A binder for this site on RelE, an addiction module toxin from Bdellovibrionales, has to cover a hydrophobic surface bordered by charges of both signs. Leucines and an isoleucine from the target's helices and strands offer nonpolar area to bury, while the acidic and basic side chains around them must be paired or left in water. The binder examined here is a 76-residue minibinder. All structures and effects described come from structure prediction, and no binding was measured.

Target sequence: MRRIFIYSPLILKRLAEFAEPEDKARQIENELLNNPESGDVVPATGGVRKFRLPDEGRGKGKRGGIRVFFLDLPHVEKIHLLYLLRKGESTDLAADEKKLLRDLVLILKRESKP

Starting binder sequence: MKEEIELVNKYKKLYEFVKENGGKLSSEEVVNILLILAEYVGKSENIKNKKYAKKAHSYYMKITKILEKYYLKRER

The predicted pose of the binder on its target:
């Protein structure tokens, strides 16, 4: 299975906060290549999903995982990596946040039509 | 509080950019602006000063109105 990973400027900034950003990015990509339908659908966003990875910089790892938000567009073999939340940050998206994600999904799907 | 004032200023700068460049933005730029705006909205949940919360919401509405006008209208 092939995918091109498109990193948002925002997720790149969050990845740079890790000791080894390239290793974290590889971990994210490998997880999604194994199962692009991984994680939970974020309601009312038109297809954004989130999944959890261990945050190895925390010492505990199992409960302090990071959450990665992404949009899979298999028809054009692209995965958009949108945003990353770490332990201690908001666990739920507000209604206005979900609306904004829905709007960006509409644009991304429109731009990705063959 | 300093963080709240800085967040309102971020909304203001984003609004000014979107206002000046309305119909000239690429789809990639609009997607990035929507992500940035979503981050600001998430941080706005923590604004305790009602005056600053109202200012942030006002900028949010102005920004979204412009983006909807140029980029999110239904196609004909």
């Amino acid at each position: 299975m092939r995918r091109i990973f498109i990193y948002s400027p925002l997720i790149l900034k969050r990845l740079a906060e890790f000791a080894e950003p390239e290793d974290k990015a590889r971990q994210i990509e490998n997880e999604l290549l194994n199962n692009p339908e991984s994680g939970d659908v974020v309601p009312a966003t038109g297809g954004v999903r989130k999944f959890r990875l261990p945050d190895e910089g925390r010492g505990k790892g199992k409960r302090g995982g990071i959450r990665v938000f992404f949009l899979d567009l298999p028809h054009v073999e692209k995965i958009h990596l949108l945003y990353l939340l770490r332990k201690g940050e908001s666990t739920d998206l507000a209604a206005d946040e979900k609306k904004l994600l829905r709007d960006l999904v509409l644009i991304l799907k429109r731009e990705s039509k063959p | 509080m300093k963080e709240e004032i800085e967040l309102v200023n971020k909304y203001k700068k984003l609004y000014e950019f979107v206002k000046e460049n309305g119909g000239k933005l690429s789809s990639e730029e609009v997607v990035n602006i929507l992500l940035i705006l979503a981050e600001y909205v998430g941080k706005s949940e923590n604004i305790k000063n009602k005056k600053y919360a109202k200012k942030a919401h006002s900028y949010y509405m102005k920004i979204t109105k412009i983006l909807e006008k140029y980029y999110l209208k239904r196609e004909r």

The binder's second helix supplies most of the starting interface. Its V30, V31, L34, L35, L37 and A38 cover a patch formed by the target's L82, L100, L104, I107 and L108, and its third helix lies alongside. Every mutation below is in the binder, and each design is built on and compared with the running best, initially the starting sequence.

## Design 1: L37H+A38V

With L37H+A38V, the design ranks far lower than the start. Both original residues lie against the target's L100, and after the change the model cannot place the binder reliably. A polar ring at 37 or extra bulk at 38 could spoil that fit, but their effects cannot be separated.

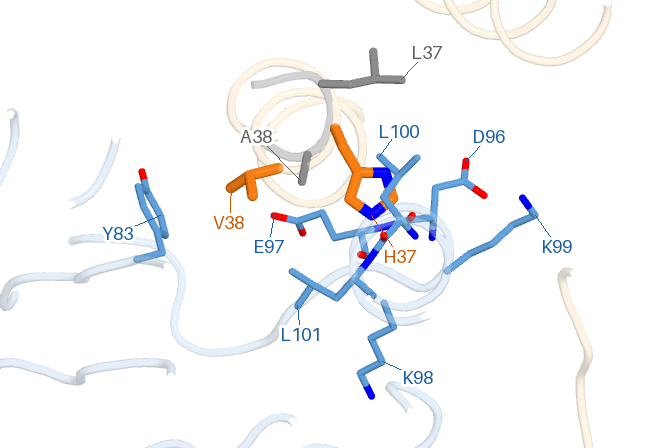
L37H+A38V laid onto the earlier pose near the target's E97 and L100, with old side chains gray, new ones orange and target residues blue. Dashes in these pictures mark polar contacts in a single prediction; only those that persist from model to model count as bonds in the text.

## Design 2: V41H

V41H makes the modelled interaction much weaker. Valine, further along the second helix, rests against the target's E97, whereas the histidine variant has no dependable pose. The space may be too small for a ring.

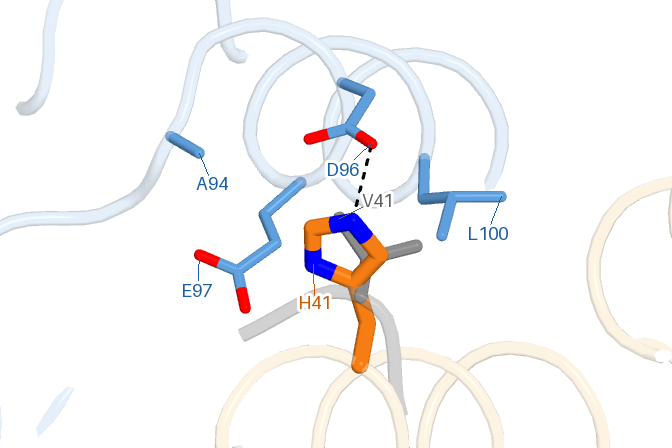
V41H with the target's A94, D96, E97 and L100.

## Design 3: V31F+E39L

The pair V31F+E39L ranks far worse. In the start, V31 nestles among the target's L104, I107 and L108, and E39 touches its L10. The variant's placement is uncertain. Phenylalanine may overfill the valine's site, although the leucine could also contribute.

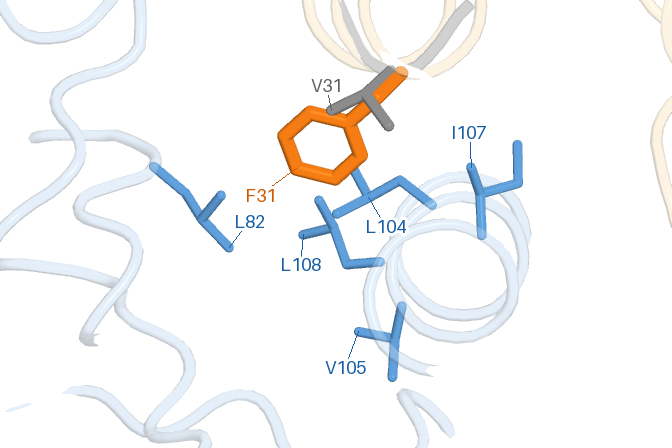
V31F laid onto the earlier pose beside the target's L104, I107 and L108.

## Design 4: E39R

E39R ranks higher and becomes the running best. The glutamate lay against the target's L10; arginine instead leans on Y83 and forms a salt bridge with E97. The binder's L35 also gains contact with Y83, and its I36 with L10. A long, positive side chain plausibly suits this spot because it can cover an aromatic surface and still reach a carboxylate.

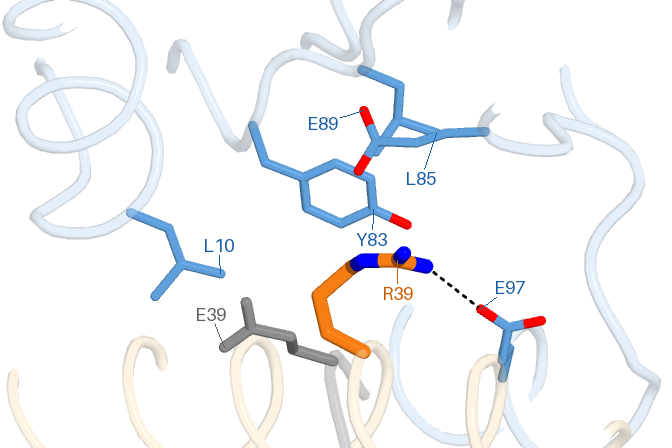
E39R with the target's L10, Y83, E89 and E97.

## Design 5: V31S+V41I

The modelled interaction weakens sharply with V31S+V41I. V31 sits in the hydrophobic patch, and in the running best V41 meets the target's D96 and E97. The model finds no convincing arrangement for the variant. Serine gives up nonpolar surface and isoleucine needs more room, so either could be responsible.

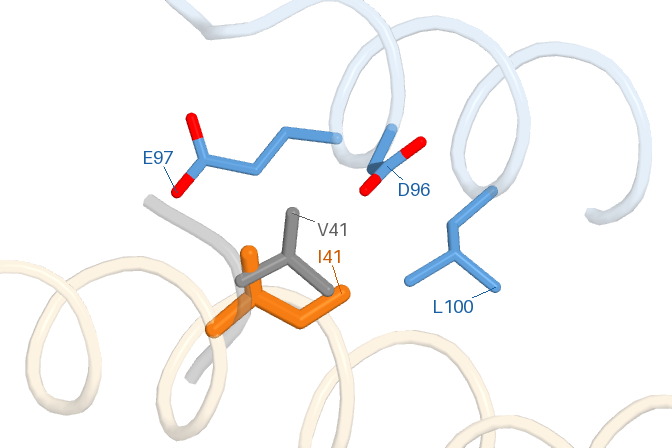
V41I beside the target's D96, E97 and L100.

## Design 6: A38R

A38R ranks far below the running best. The alanine's methyl group sits against the target's L100, and with arginine the binder has no reliable placement. Although acidic target residues are nearby, the helix probably approaches too closely here to admit a long, charged side chain.

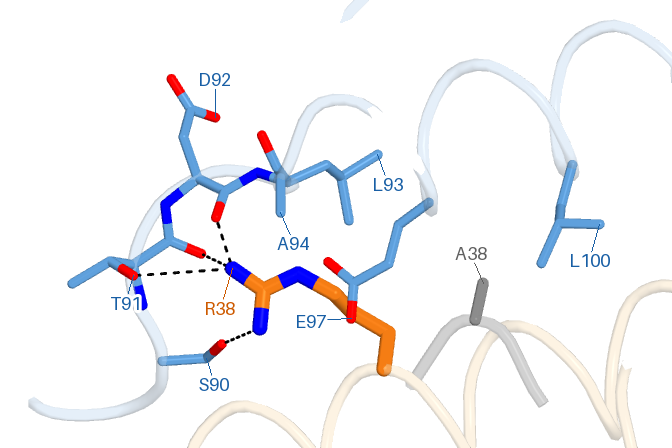
A38R with the target's D92, A94, E97 and L100.

## Design 7: L35R+R39V

Introducing L35R+R39V gives a much weaker modelled interaction. L35 had spanned the target's L10, L82, Y83 and L104, while R39 met Y83 and E97. The binder now adopts another pose, with R35 against L100 and V39 making no persistent contact. Both the cost of burying a charge and the lost salt bridge could drive this move.

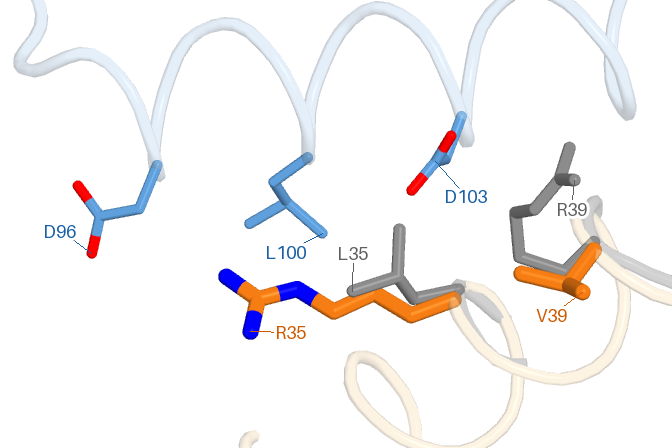
L35R+R39V with the target's D96, L100 and D103, the old binder laid onto the new pose.

## Design 8: S27M+V31F

S27M+V31F also ranks far lower. S27, early in the second helix, hydrogen bonds to the target's E111, which a methionine side chain cannot do in the same way. No trustworthy pose emerges. The recurrence of V31F suggests crowding among the target's L104, I107 and L108, but neither design isolates it.

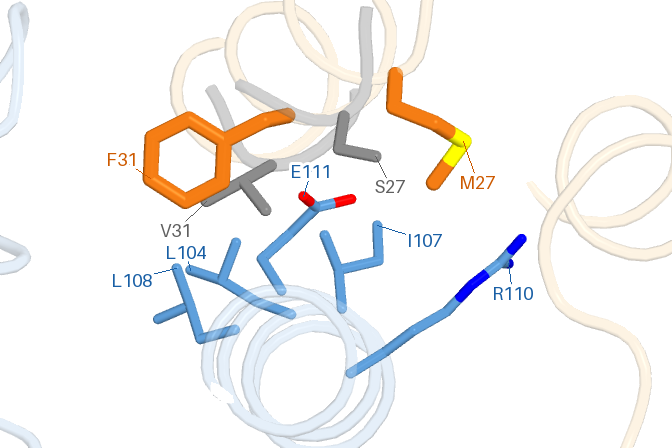
S27M+V31F with the target's L104, I107, L108 and E111.

## Design 9: E68L

Under E68L the ranking is far worse. This third-helix glutamate forms a salt bridge with the target's K99 in the start, but only grazes it in the running best. The leucine variant cannot be placed with confidence. Leucine may be ill suited to this charged edge, though so faint a contact hardly explains the size of the loss.

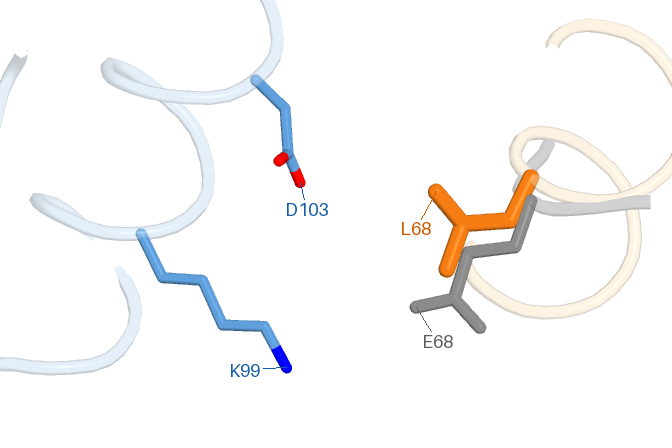
E68L laid onto the earlier pose near the target's K99 and D103.

## Design 10: N32D

N32D greatly weakens the modelled interaction. Aspartate retains the asparagine's contact with the target's P9, but the binder's L35 loses Y83 and its R39 comes near the target's positively charged R14. The shapes are nearly identical, so the likely cause is the new charge beside a nonpolar proline or the loss of the amide's hydrogen bond donor.

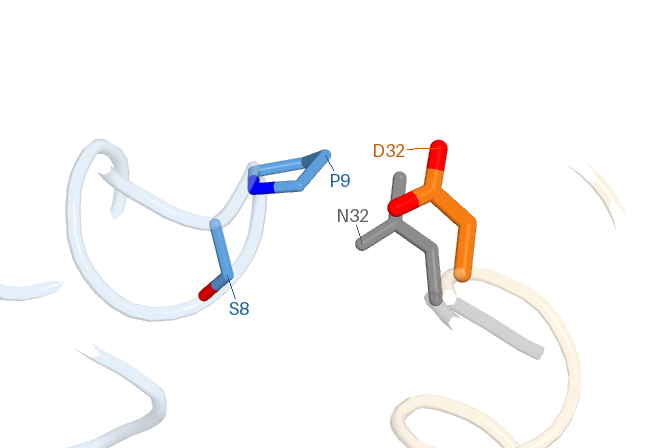
N32D beside the target's S8 and P9.

## Design 11: I36L+A38I

The design carrying I36L+A38I ranks much lower. Position 36 now only brushes the target's L10, while I38 extends beyond the alanine's partner, L100, to E97 and L101. Elsewhere, the binder's R74 gains a salt bridge to D103, but R39 approaches R14, L35 loses Y83 and V41 loses D96. The larger residue at 38 may gain its contacts by displacing its neighbours, although I36L could share responsibility.

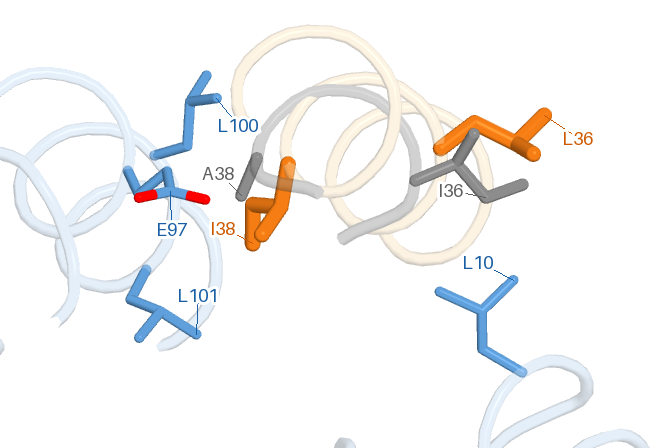
I36L+A38I with the target's L10, E97, L100 and L101.

## Design 12: S27N+E68K

S27N+E68K leaves the modelled interaction far weaker. Asparagine preserves the serine's hydrogen bond to the target's E111 and adds contact with I107. Lysine at 68, however, puts a positive charge near the target's K99, which glutamate had lightly touched. Repulsion is the more apparent explanation, but it is not tested separately.

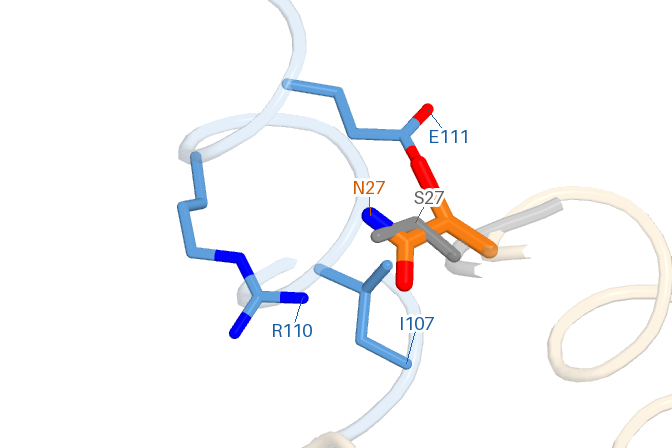
S27N with the target's I107, R110 and E111.

## Design 13: L34I+R39A

A steep fall in rank follows L34I+R39A. Position 34 keeps the target's L104 but exchanges D103 for L100. Alanine at 39 touches L10, giving up the arginine's Y83 contact and salt bridge. The binder's V30 also loses I107, and its L35 loses L82 and Y83. Branching next to the backbone at 34, shortening at 39, or both appear to loosen the helix's fit.

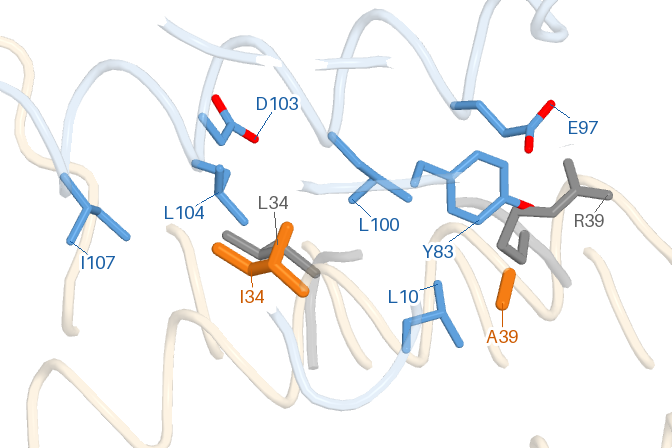
L34I+R39A with the target's L10, Y83, L100, D103 and L104.

## Design 14: K2E+Y71F

With K2E+Y71F, the design ranks far worse. Position 2, in the first helix, has no lasting target contact before or after. Y71, in the third, skimmed the target's R110, whereas F71 lies against I6, S8 and P9 in a different pose. The old contacts do not explain why the binder moves.

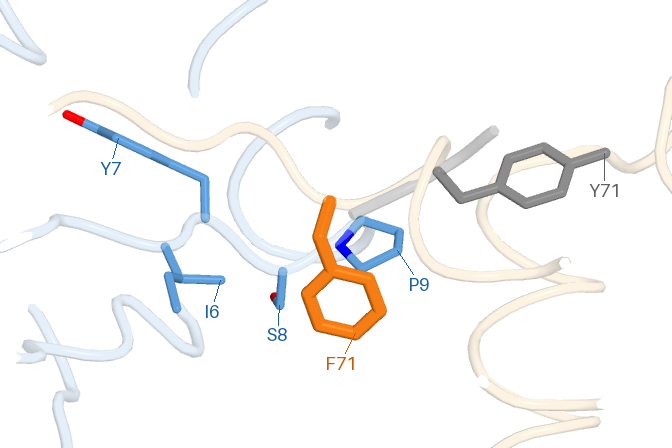
Y71F with the target's I6, S8 and P9, the old binder laid onto the new pose.

## Design 15: I36T+E45Q

I36T+E45Q strengthens the modelled interaction, and both mutations join E39R in the running best. Within the second helix, threonine has less contact with the target's L10 than isoleucine did, and glutamine keeps the glutamate's contact with A94. Removing a negative charge near the target's acidic D92 and E97 may help, but neither mutation can be credited alone. The binder's R39 again approaches R14, so that proximity by itself is unlikely to explain designs 10 and 11.

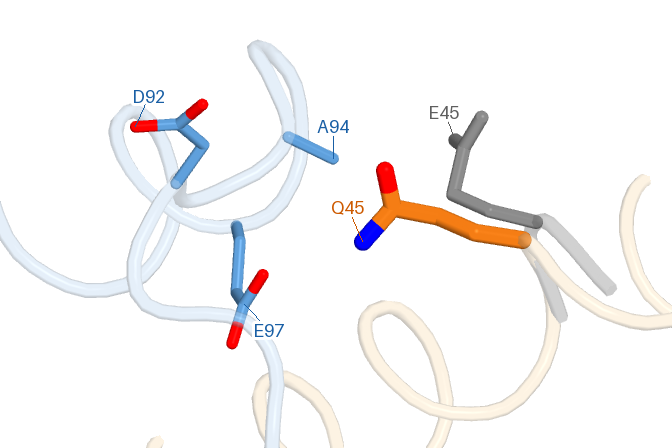
E45Q with the target's D92, A94 and E97.

## Design 16: L34R

L34R ranks far lower than the new running best. Leucine lies against the target's D103 and L104, while the arginine variant yields no credible pose. Arginine could in principle pair with D103, but this position seems to need a nonpolar side chain shaped to fit against L104.

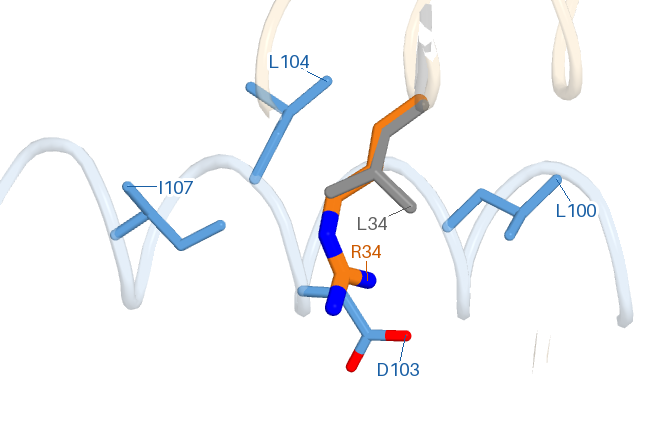
L34R laid onto the earlier pose near the target's L100, D103, L104 and I107.

## Design 17: L37F+Y71W

The modelled interaction becomes much weaker with L37F+Y71W. L37 had covered the target's L100, and Y71 had made a backbone hydrogen bond with R110. In the altered pose, F37 meets I107 and W71 lies across I6, Y7, S8, P9 and L108. The larger rings may fit the original arrangement poorly, and their new contacts evidently do not compensate.

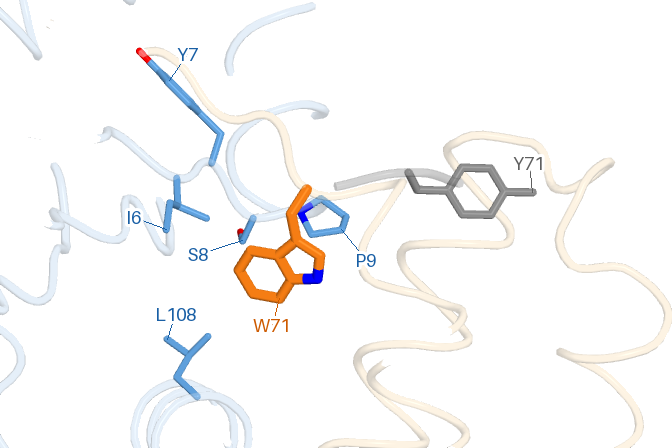
Y71W with the target's I6, Y7, S8, P9 and L108, the old binder laid onto the new pose.

## What the predictions favor

The best design overall is design 15, carrying I36T+E39R+E45Q. It ranks far above the start, and its interface is predicted with confidence.

Final binder sequence: MKEEIELVNKYKKLYEFVKENGGKLSSEEVVNILLTLARYVGKSQNIKNKKYAKKAHSYYMKITKILEKYYLKRER

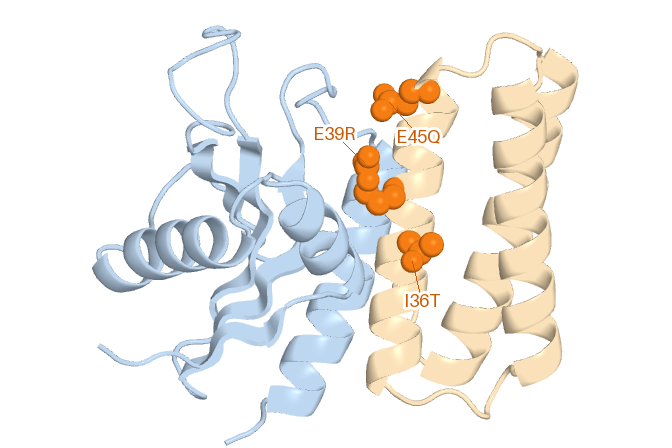
The final complex, with the target pale blue, the binder pale orange and the side chains that differ from the start as orange spheres.

The predictions favor a closely fitted aliphatic face on the binder's second helix. V30 and V31 cover the target's I107, with V31 also reaching L104 and L108. L34 and L35 meet L104, and L35 extends to L10, L82 and Y83. L37 and a small A38 rest on L100, beside a compact V41 against D96 and E97. Every design that enlarges, reshapes or adds polarity to this face ranks much lower, although many carry paired mutations.

The gains come at the border of that face. Arginine is favored at binder position 39, where it lies against the target's Y83 and reaches a carboxylate, E97 in design 4 and E89 in the final design. Neutral, polar T36 and Q45 are favored as a pair. The remaining edge is best left with S27 hydrogen bonding to the target's E111, an uncharged N32 beside P9, E68 pairing with K99, and Y71 by R110. The binder's Y60 and L72 also contact the target but are never varied.

The predictions argue against arginine within the hydrophobic face, a ring at 41, an acid at 32 and, less certainly, a positive charge facing the target's K99. They also warn against accepting new contacts at the expense of the established fit, since every design that settles into a different pose ranks far worse.